# Refining a nanobody against an XRE-family transcriptional regulator

The target is a transcriptional regulator from Methylobacteriaceae with an XRE-family helix-turn-helix domain. The sequence used may cover just one domain.

Target sequence: MTPDDFKAWRLALGFSQQEAADRLGVSRGSVENYERGHRREDHRPVEIPLPIERSCQAVALEEADKRGDVKLLTGELKARVLRMSELLRERKVKA

The binder was a 113-residue nanobody, starting from this sequence: EVQLVESGGGVVQPGGSLRLSCVASRIISSKSSKAWYRQTPGNQRDWLATITSSGKTGYADSVKGRFTVSRDNAKNTVYLQMNSLRPEDTALYYCRDERYQYWGQGTLVTVSS

The predicted pose of the binder on its target:
Amino acid sequence: MTPDDFKAWRLALGFSQQEAADRLGVSRGSVENYERGHRREDHRPVEIPLPIERSCQAVALEEADKRGDVKLLTGELKARVLRMSELLRERKVKA
Amino acid sequence: EVQLVESGGGVVQPGGSLRLSCVASRIISSKSSKAWYRQTPGNQRDWLATITSSGKTGYADSVKGRFTVSRDNAKNTVYLQMNSLRPEDTALYYCRDERYQYWGQGTLVTVSS
Repeated sequence: MTPDDFKAWRLALGFSQQEAADRLGVSRGSVENYERGHRREDHRPVEIPLPIERSCQAVALEEADKRGDVKLLTGELKARVLRMSELLRERKVKA
Repeated sequence: EVQLVESGGGVVQPGGSLRLSCVASRIISSKSSKAWYRQTPGNQRDWLATITSSGKTGYADSVKGRFTVSRDNAKNTVYLQMNSLRPEDTALYYCRDERYQYWGQGTLVTVSS
């Protein structure tokens, strides 16, 4: 997940940086660093940790469900949701 | 269970060079961002250098121009080339995977005459 990917995720959901921080369980400063790609103070490059990447997918799924808006499901998340939906339909039909 | 193993530490004279290695386990992506830190007694770990997943590098001002971070993805290994070493570079040197958030055990570097 790149800094641009993270910012796109936040803006697609309509979140402020503080709202994204609250939903991800991190500080606003962390969200700023994820979107910038480095810490401002010492220019240390920042990697978006794997748990944060997974949390972004979970939040997008929750918001798509709450709002009834499947357009919030994109990329790998959308493909996974479609595959799981098919598996659930097959199980119900065969039961 | 050890996910990162540093090596290459030792005793060197001022002005000398050392090359540290950090070998990551197969569980850790060979392309994940890796960083080097160091710690002296009584102090917090200081960031030194990062090599990102895209291959970009960043350095702390205290080591810029003297230290070089690099990676060999085929060996799942990250290196720290340390040149023009000074007594104040004496520390325990750590490798960290920034995506999986693992630390290595550290390798000791002593710079003294």

The site comprised target loop residues G37, H38, D42 and R44 through P49, plus helical L50, P51 and E53. Numbering runs sequentially along each chain, without an antibody scheme. All structures and changes in binding were computed, not measured. Each trial made one replacement in the parent sequence, meaning the best design up to that point.

## Trial 1: S33K

Binder S33, in CDR1, rested against target E47. The S33K variant showed far poorer predicted binding. It could not be placed reliably on the target. Although lysine complements glutamate in charge, its long side chain may not have fitted here.

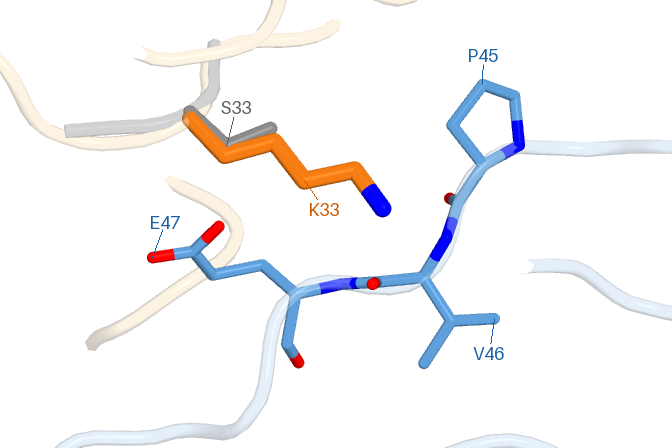
S33K overlaid on the parent's pose near target P45, V46 and E47, with the old side chain gray, the new one orange and target residues blue. Throughout, dashed lines are the polar contacts of just the one model drawn; the text follows the consensus of the predictions, so the two can differ.

## Trial 2: R99Q

In CDR3, binder R99 touched target E47 and L50, made a backbone-to-backbone hydrogen bond with L50 and formed a salt bridge with E53. With R99Q, predicted affinity decreased relative to the parent sequence. The binding geometry was uncertain, but shorter, neutral glutamine probably could not replace the link to E53.

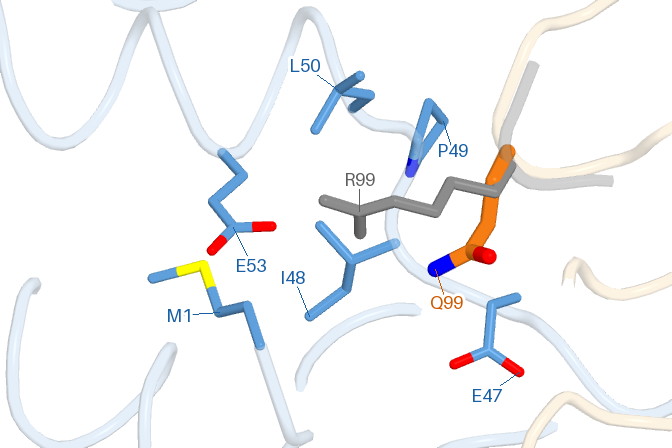
R99Q with target E47, L50 and E53.

## Trial 3: R99Y

Tyrosine next replaced the same arginine, which spanned target E47, L50 and E53. With R99Y included, the binder was expected to outbind the parent sequence, and the replacement was carried forward. Y99 kept the backbone bond to L50, hydrogen-bonded to E53 and packed against E47, P49, L50 and E53. Its ring probably suited the nonpolar proline and leucine while its hydroxyl reached the glutamate.

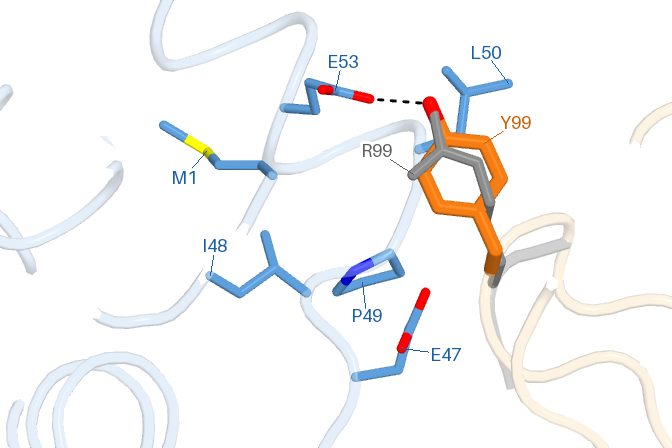
R99Y with target E47, P49, L50 and E53.

## Trial 4: Y99L

Binder Y99 now combined that broad packing with bonds to target L50 and E53. Against the parent sequence, Y99L likely lost heavily on binding. No dependable complex emerged. Leucine is hydrophobic, but presumably lacked the reach and the polar tip needed for E53.

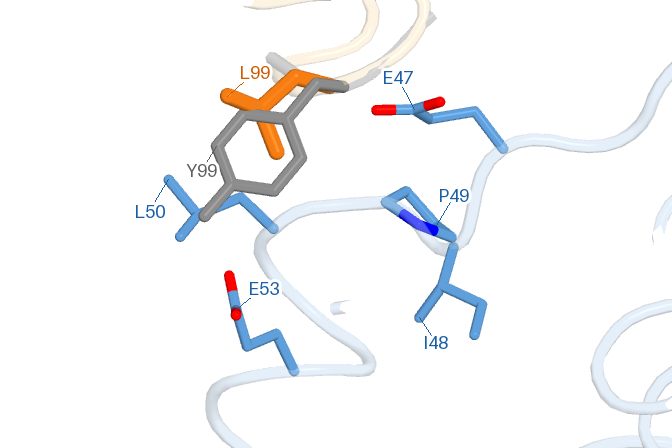
Y99L overlaid on the parent's pose near target P49, L50 and E53.

## Trial 5: T50F

Binder T50, in CDR2, lay against target P45. The T50F variant showed much poorer modelled binding. Its position on the target was unresolved. Aromatic rings often stack well on proline, but this one may have been too large for a space that held threonine.

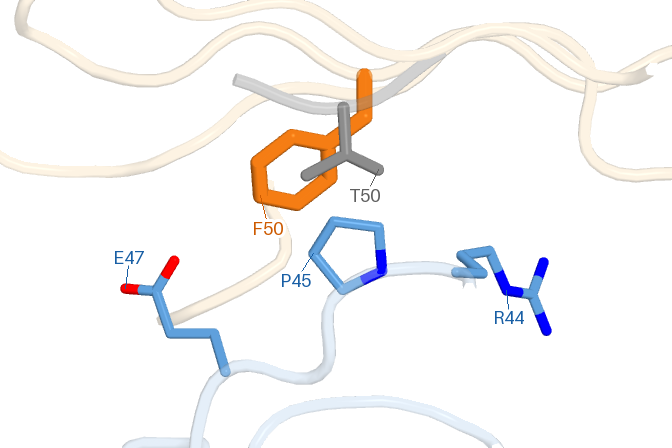
T50F with target R44, P45 and E47.

## Trial 6: E98G

Binder E98, in CDR3, only grazed target E47 and P49. With E98G, computed affinity fell below that of the parent sequence. G98 remained equally peripheral, while binder Y99 traded its packing on E47 for a backbone hydrogen bond. The contacts offered no clear explanation, though glycine may have loosened the loop.

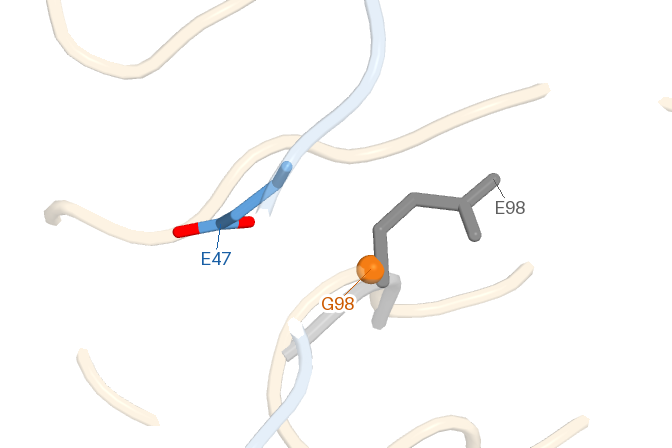
E98G beside target E47.

## Trial 7: E98Y

The same glutamate, at the fringe of target E47 and P49, became tyrosine. With E98Y present, the binder was predicted to fall far short of the parent sequence. No trustworthy arrangement was found. Since both glycine and a bulky ring had fared worse, E98 might have helped shape CDR3.

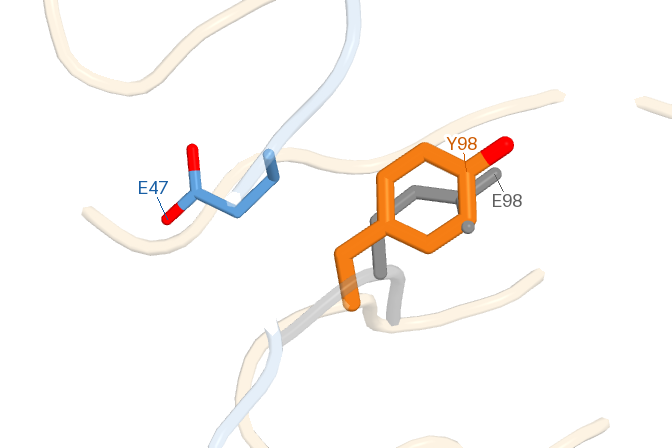
E98Y overlaid on the parent's pose beside target E47.

## Trial 8: Y99M

Methionine replaced the binder tyrosine that covered target P49 and L50 and bonded to E53. Against the parent sequence, Y99M likely lost by a wide margin on binding. Its placement was unreliable. Methionine is fairly long, but offers neither a flat ring nor a donor for E53, which may explain the loss.

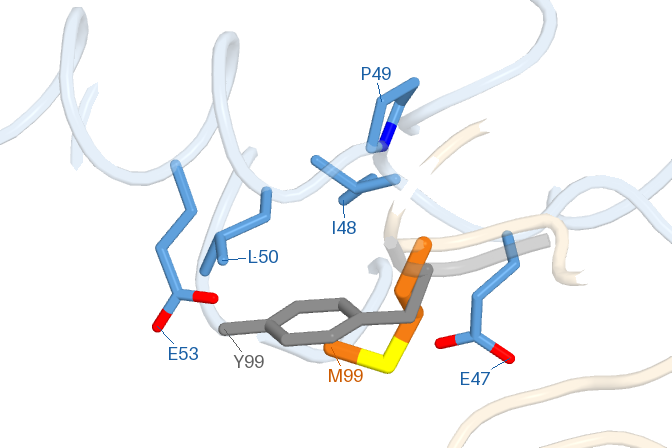
Y99M with target P49, L50 and E53.

## Trial 9: Q101W

Binder Q101, in CDR3, sat against target P49. The Q101W variant showed far weaker predicted binding. W101 touched P49, P51 and I52, binder W47 reached target D42, and binder S53 gained hydrogen bonds to target E47. However, binder S33 and Y99 stopped packing on E47. The large ring may have shifted the binder unfavorably despite the added contacts.

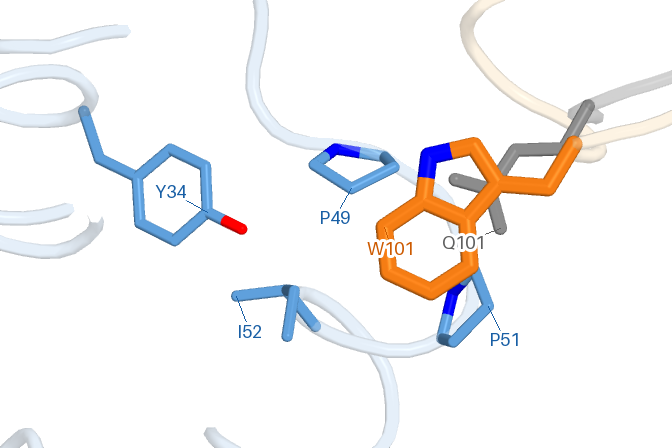
Q101W with target Y34, P49, P51 and I52.

## Trial 10: Q101R

Arginine then replaced the binder glutamine next to target P49. With Q101R, modelled affinity dropped sharply relative to the parent sequence. R101 still touched P49, so the contacts did not explain the drop. As with tryptophan, extra size may have been unwelcome.

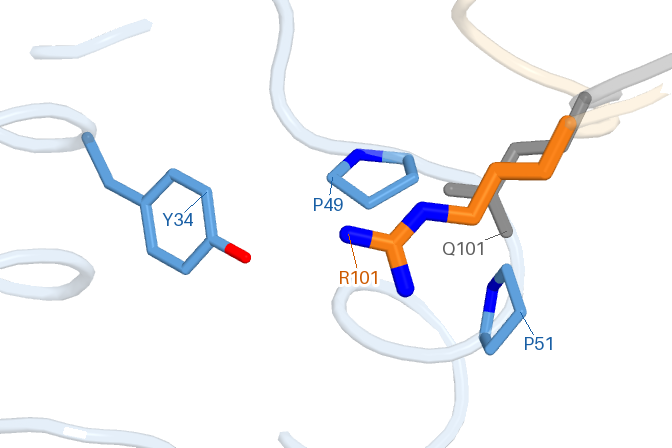
Q101R with target Y34, P49 and P51.

## Trial 11: S33T

Binder S33, which contacted target E47, gained a methyl group. With S33T included, the binder was expected to track the parent sequence closely. T33 kept the packing and added a hydrogen bond to E47, perhaps offset by its extra bulk. Serine was retained.

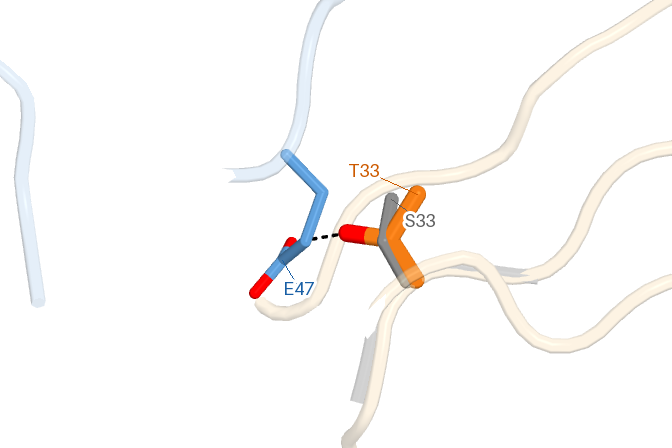
S33T beside target E47.

## Trial 12: Y99N

Asparagine replaced binder Y99, the partner of target E47, P49, L50 and E53. Against the parent sequence, Y99N likely lost badly on binding. N99 touched P49 and L50 and bonded to the L50 backbone, but missed E53. Binder S53 gained bonds to E47 and Y100 moved from L50 to P51, while T52 lost P45 and Q101 lost P49. The short side chain apparently failed to anchor the loop.

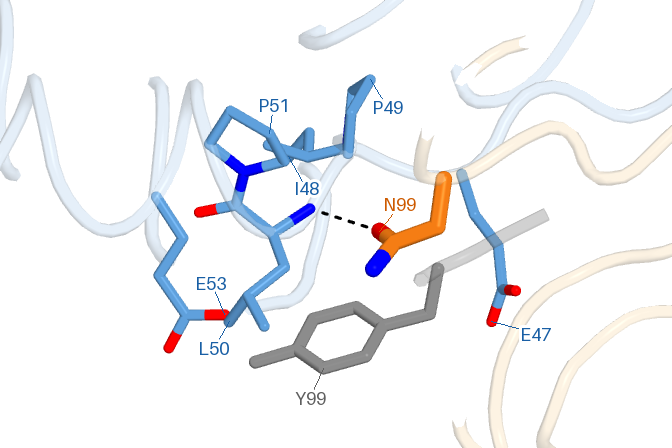
Y99N with target P49, L50, P51 and E53.

## Trial 13: S33G

This replacement removed the side chain of binder S33 that lay against target E47. The S33G variant showed better predicted binding and became the parent sequence. G33 scarcely met E47, but binder S53 gained backbone and side-chain hydrogen bonds to it. Binder T52 lost its packing on P45, and Y99 its packing on E47. Glycine may have given E47 room to settle against CDR2. Similar S53 bonds had appeared in poorer variants, so they alone did not ensure a gain.

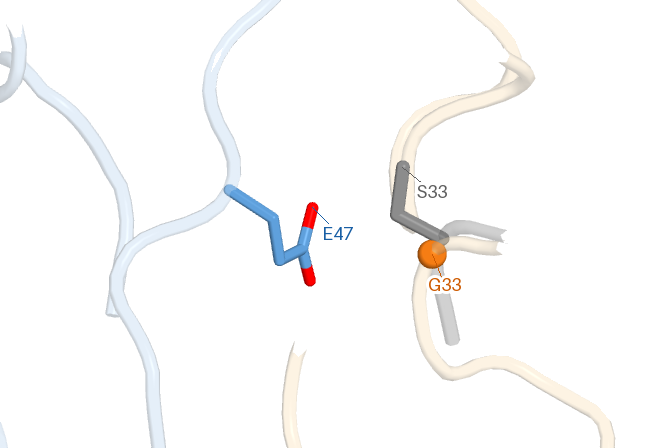
S33G beside target E47.

## Trial 14: Y99R

In the new parent, binder Y99 touched target P49, L50 and E53 and bonded to the latter two. On reversion by Y99R, predicted affinity decreased. R99 kept the packing and backbone bond with L50 and restored the E53 salt bridge, but did not cover P49. Charge pairing seemed to be worth less than the ring's fit.

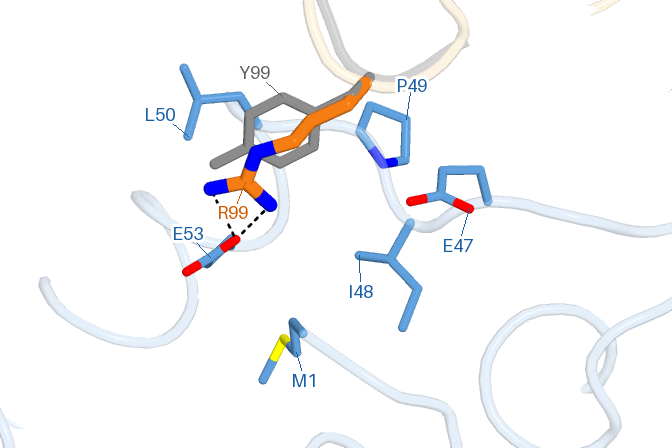
Y99R with target P49, L50 and E53.

## Trial 15: T57I

Binder T57, in CDR2, made only marginal contact with target P45. With T57I included, the binder was predicted to outbind the parent sequence, and the replacement was kept. I57 was just as remote, but binder T52 and K56 now packed on P45. The benefit was probably indirect, with isoleucine adjusting how CDR2 sat.

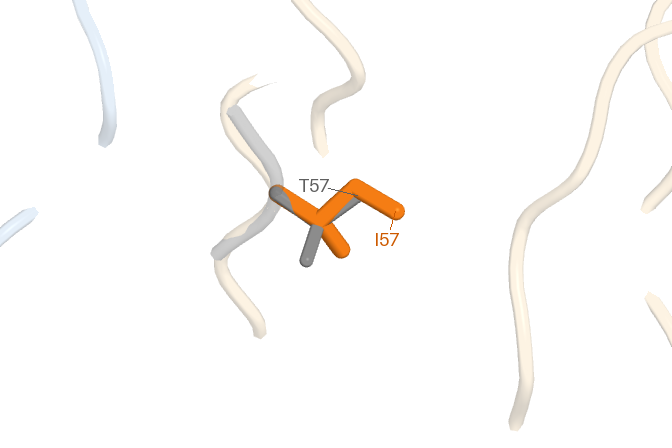
T57I, with no target residue near enough to be drawn.

## Trial 16: Y100F

Binder Y100, in CDR3, leaned on target L50. Against the parent sequence, Y100F likely tied on binding. F100 held the same contact, suggesting that the hydroxyl added little against this nonpolar partner. Tyrosine stayed.

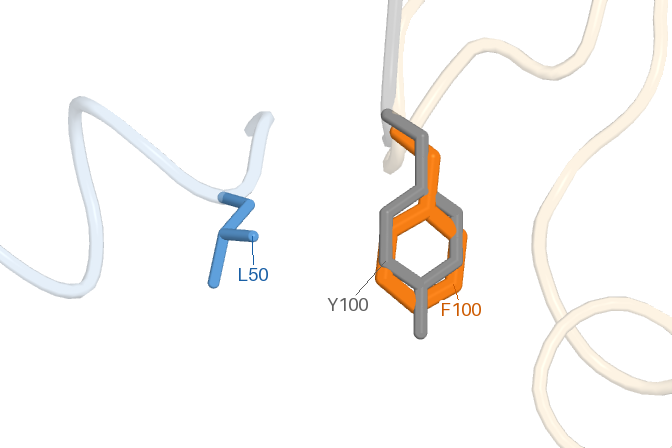
Y100F beside target L50.

## Trial 17: S53N

Binder S53, in CDR2, bonded to target E47 through both backbone and side chain. The S53N variant showed poorer computed binding. N53 touched E47 and kept only the backbone bond, while binder T52 lost its packing on P45 and E98 its packing on E47. The longer amide probably could not reproduce the hydroxyl's geometry.

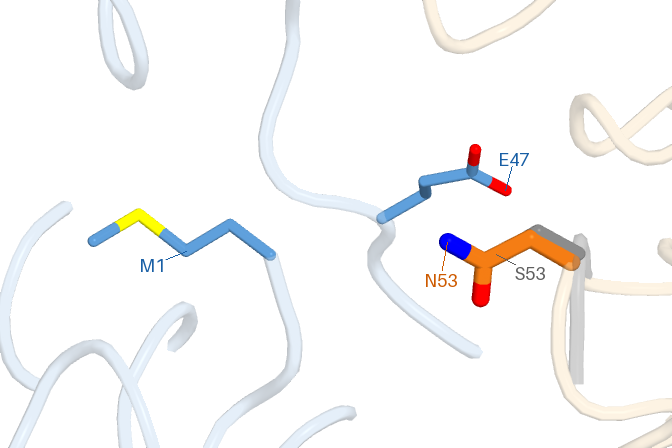
S53N with target M1 and E47.

## Trial 18: Y99R

Binder Y99, still engaging target P49, L50 and E53, was reverted again, now alongside I57. With Y99R, modelled affinity decreased relative to the parent sequence. Arginine again held L50 and formed the E53 salt bridge without covering P49, supporting the inference that the ring's packing mattered.

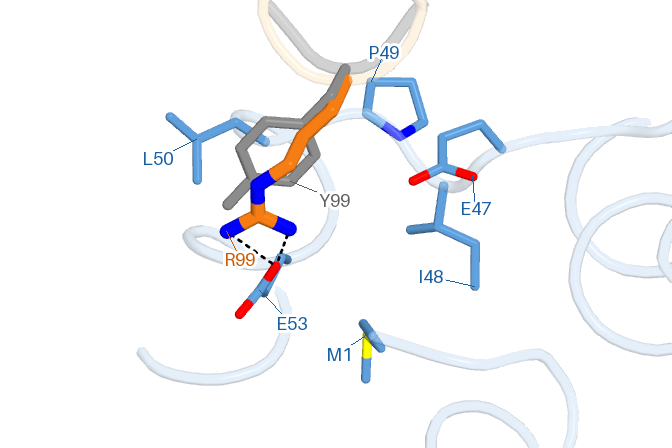
Y99R in the I57 background, with target P49, L50 and E53.

## Trial 19: S53L

Leucine replaced binder S53, which made paired hydrogen bonds to target E47. With S53L present, the binder was expected to underperform the parent sequence. Only the backbone bond survived. As with asparagine, losing the side-chain bond was the likely cost.

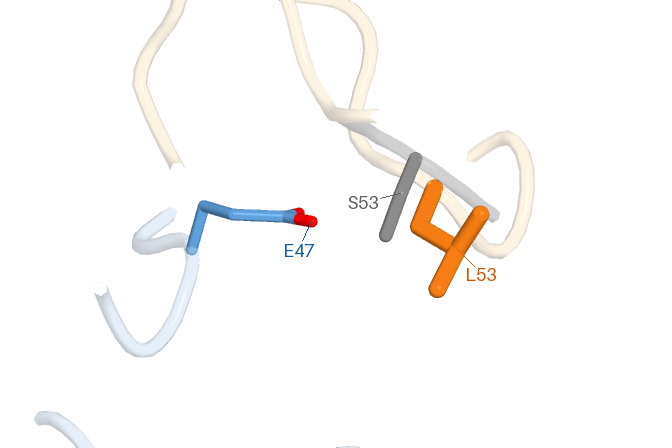
S53L beside target E47.

## The final design and what the target wants

The best design carried S33G/T57I/R99Y. It was predicted to bind far better than the starting nanobody, and its interface was modelled with confidence.

Final sequence: EVQLVESGGGVVQPGGSLRLSCVASRIISSKSGKAWYRQTPGNQRDWLATITSSGKIGYADSVKGRFTVSRDNAKNTVYLQMNSLRPEDTALYYCRDEYYQYWGQGTLVTVSS

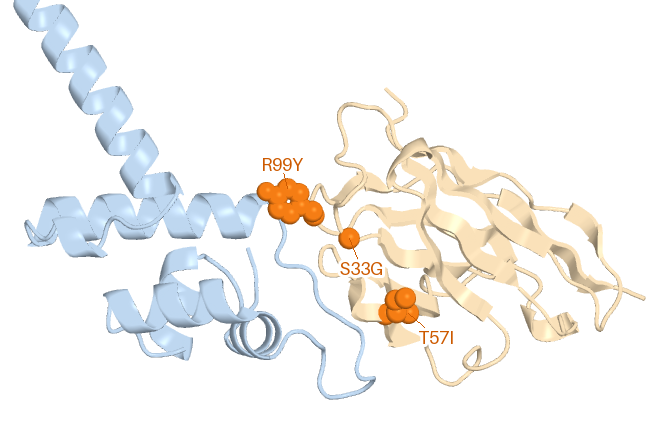
The final complex, with the target pale blue, the binder pale orange and side chains that differ from the start as orange spheres.

The predictions favored a binder that followed the target from P45 to E53. At binder position 99, they preferred tyrosine, which covered target P49 and L50 while bonding to the L50 backbone and to E53. Arginine was a weaker alternative, and glutamine, leucine, methionine and asparagine fared poorly. Either tyrosine or phenylalanine served at binder position 100, against L50.

Around target E47, the predictions favored small residues: glycine at binder position 33, whose backbone bonded to E47 in the final model, and serine at 53. Target P45 was held by binder W47, T50, T52 and K56, with isoleucine preferred nearby at 57, and W47 also touched target D42 and R44.

The predictions argued against lysine at binder position 33, phenylalanine at 50, asparagine or leucine at 53, and tryptophan or arginine in place of Q101. They also favored keeping E98 over glycine or tyrosine, despite its modest contact with the target.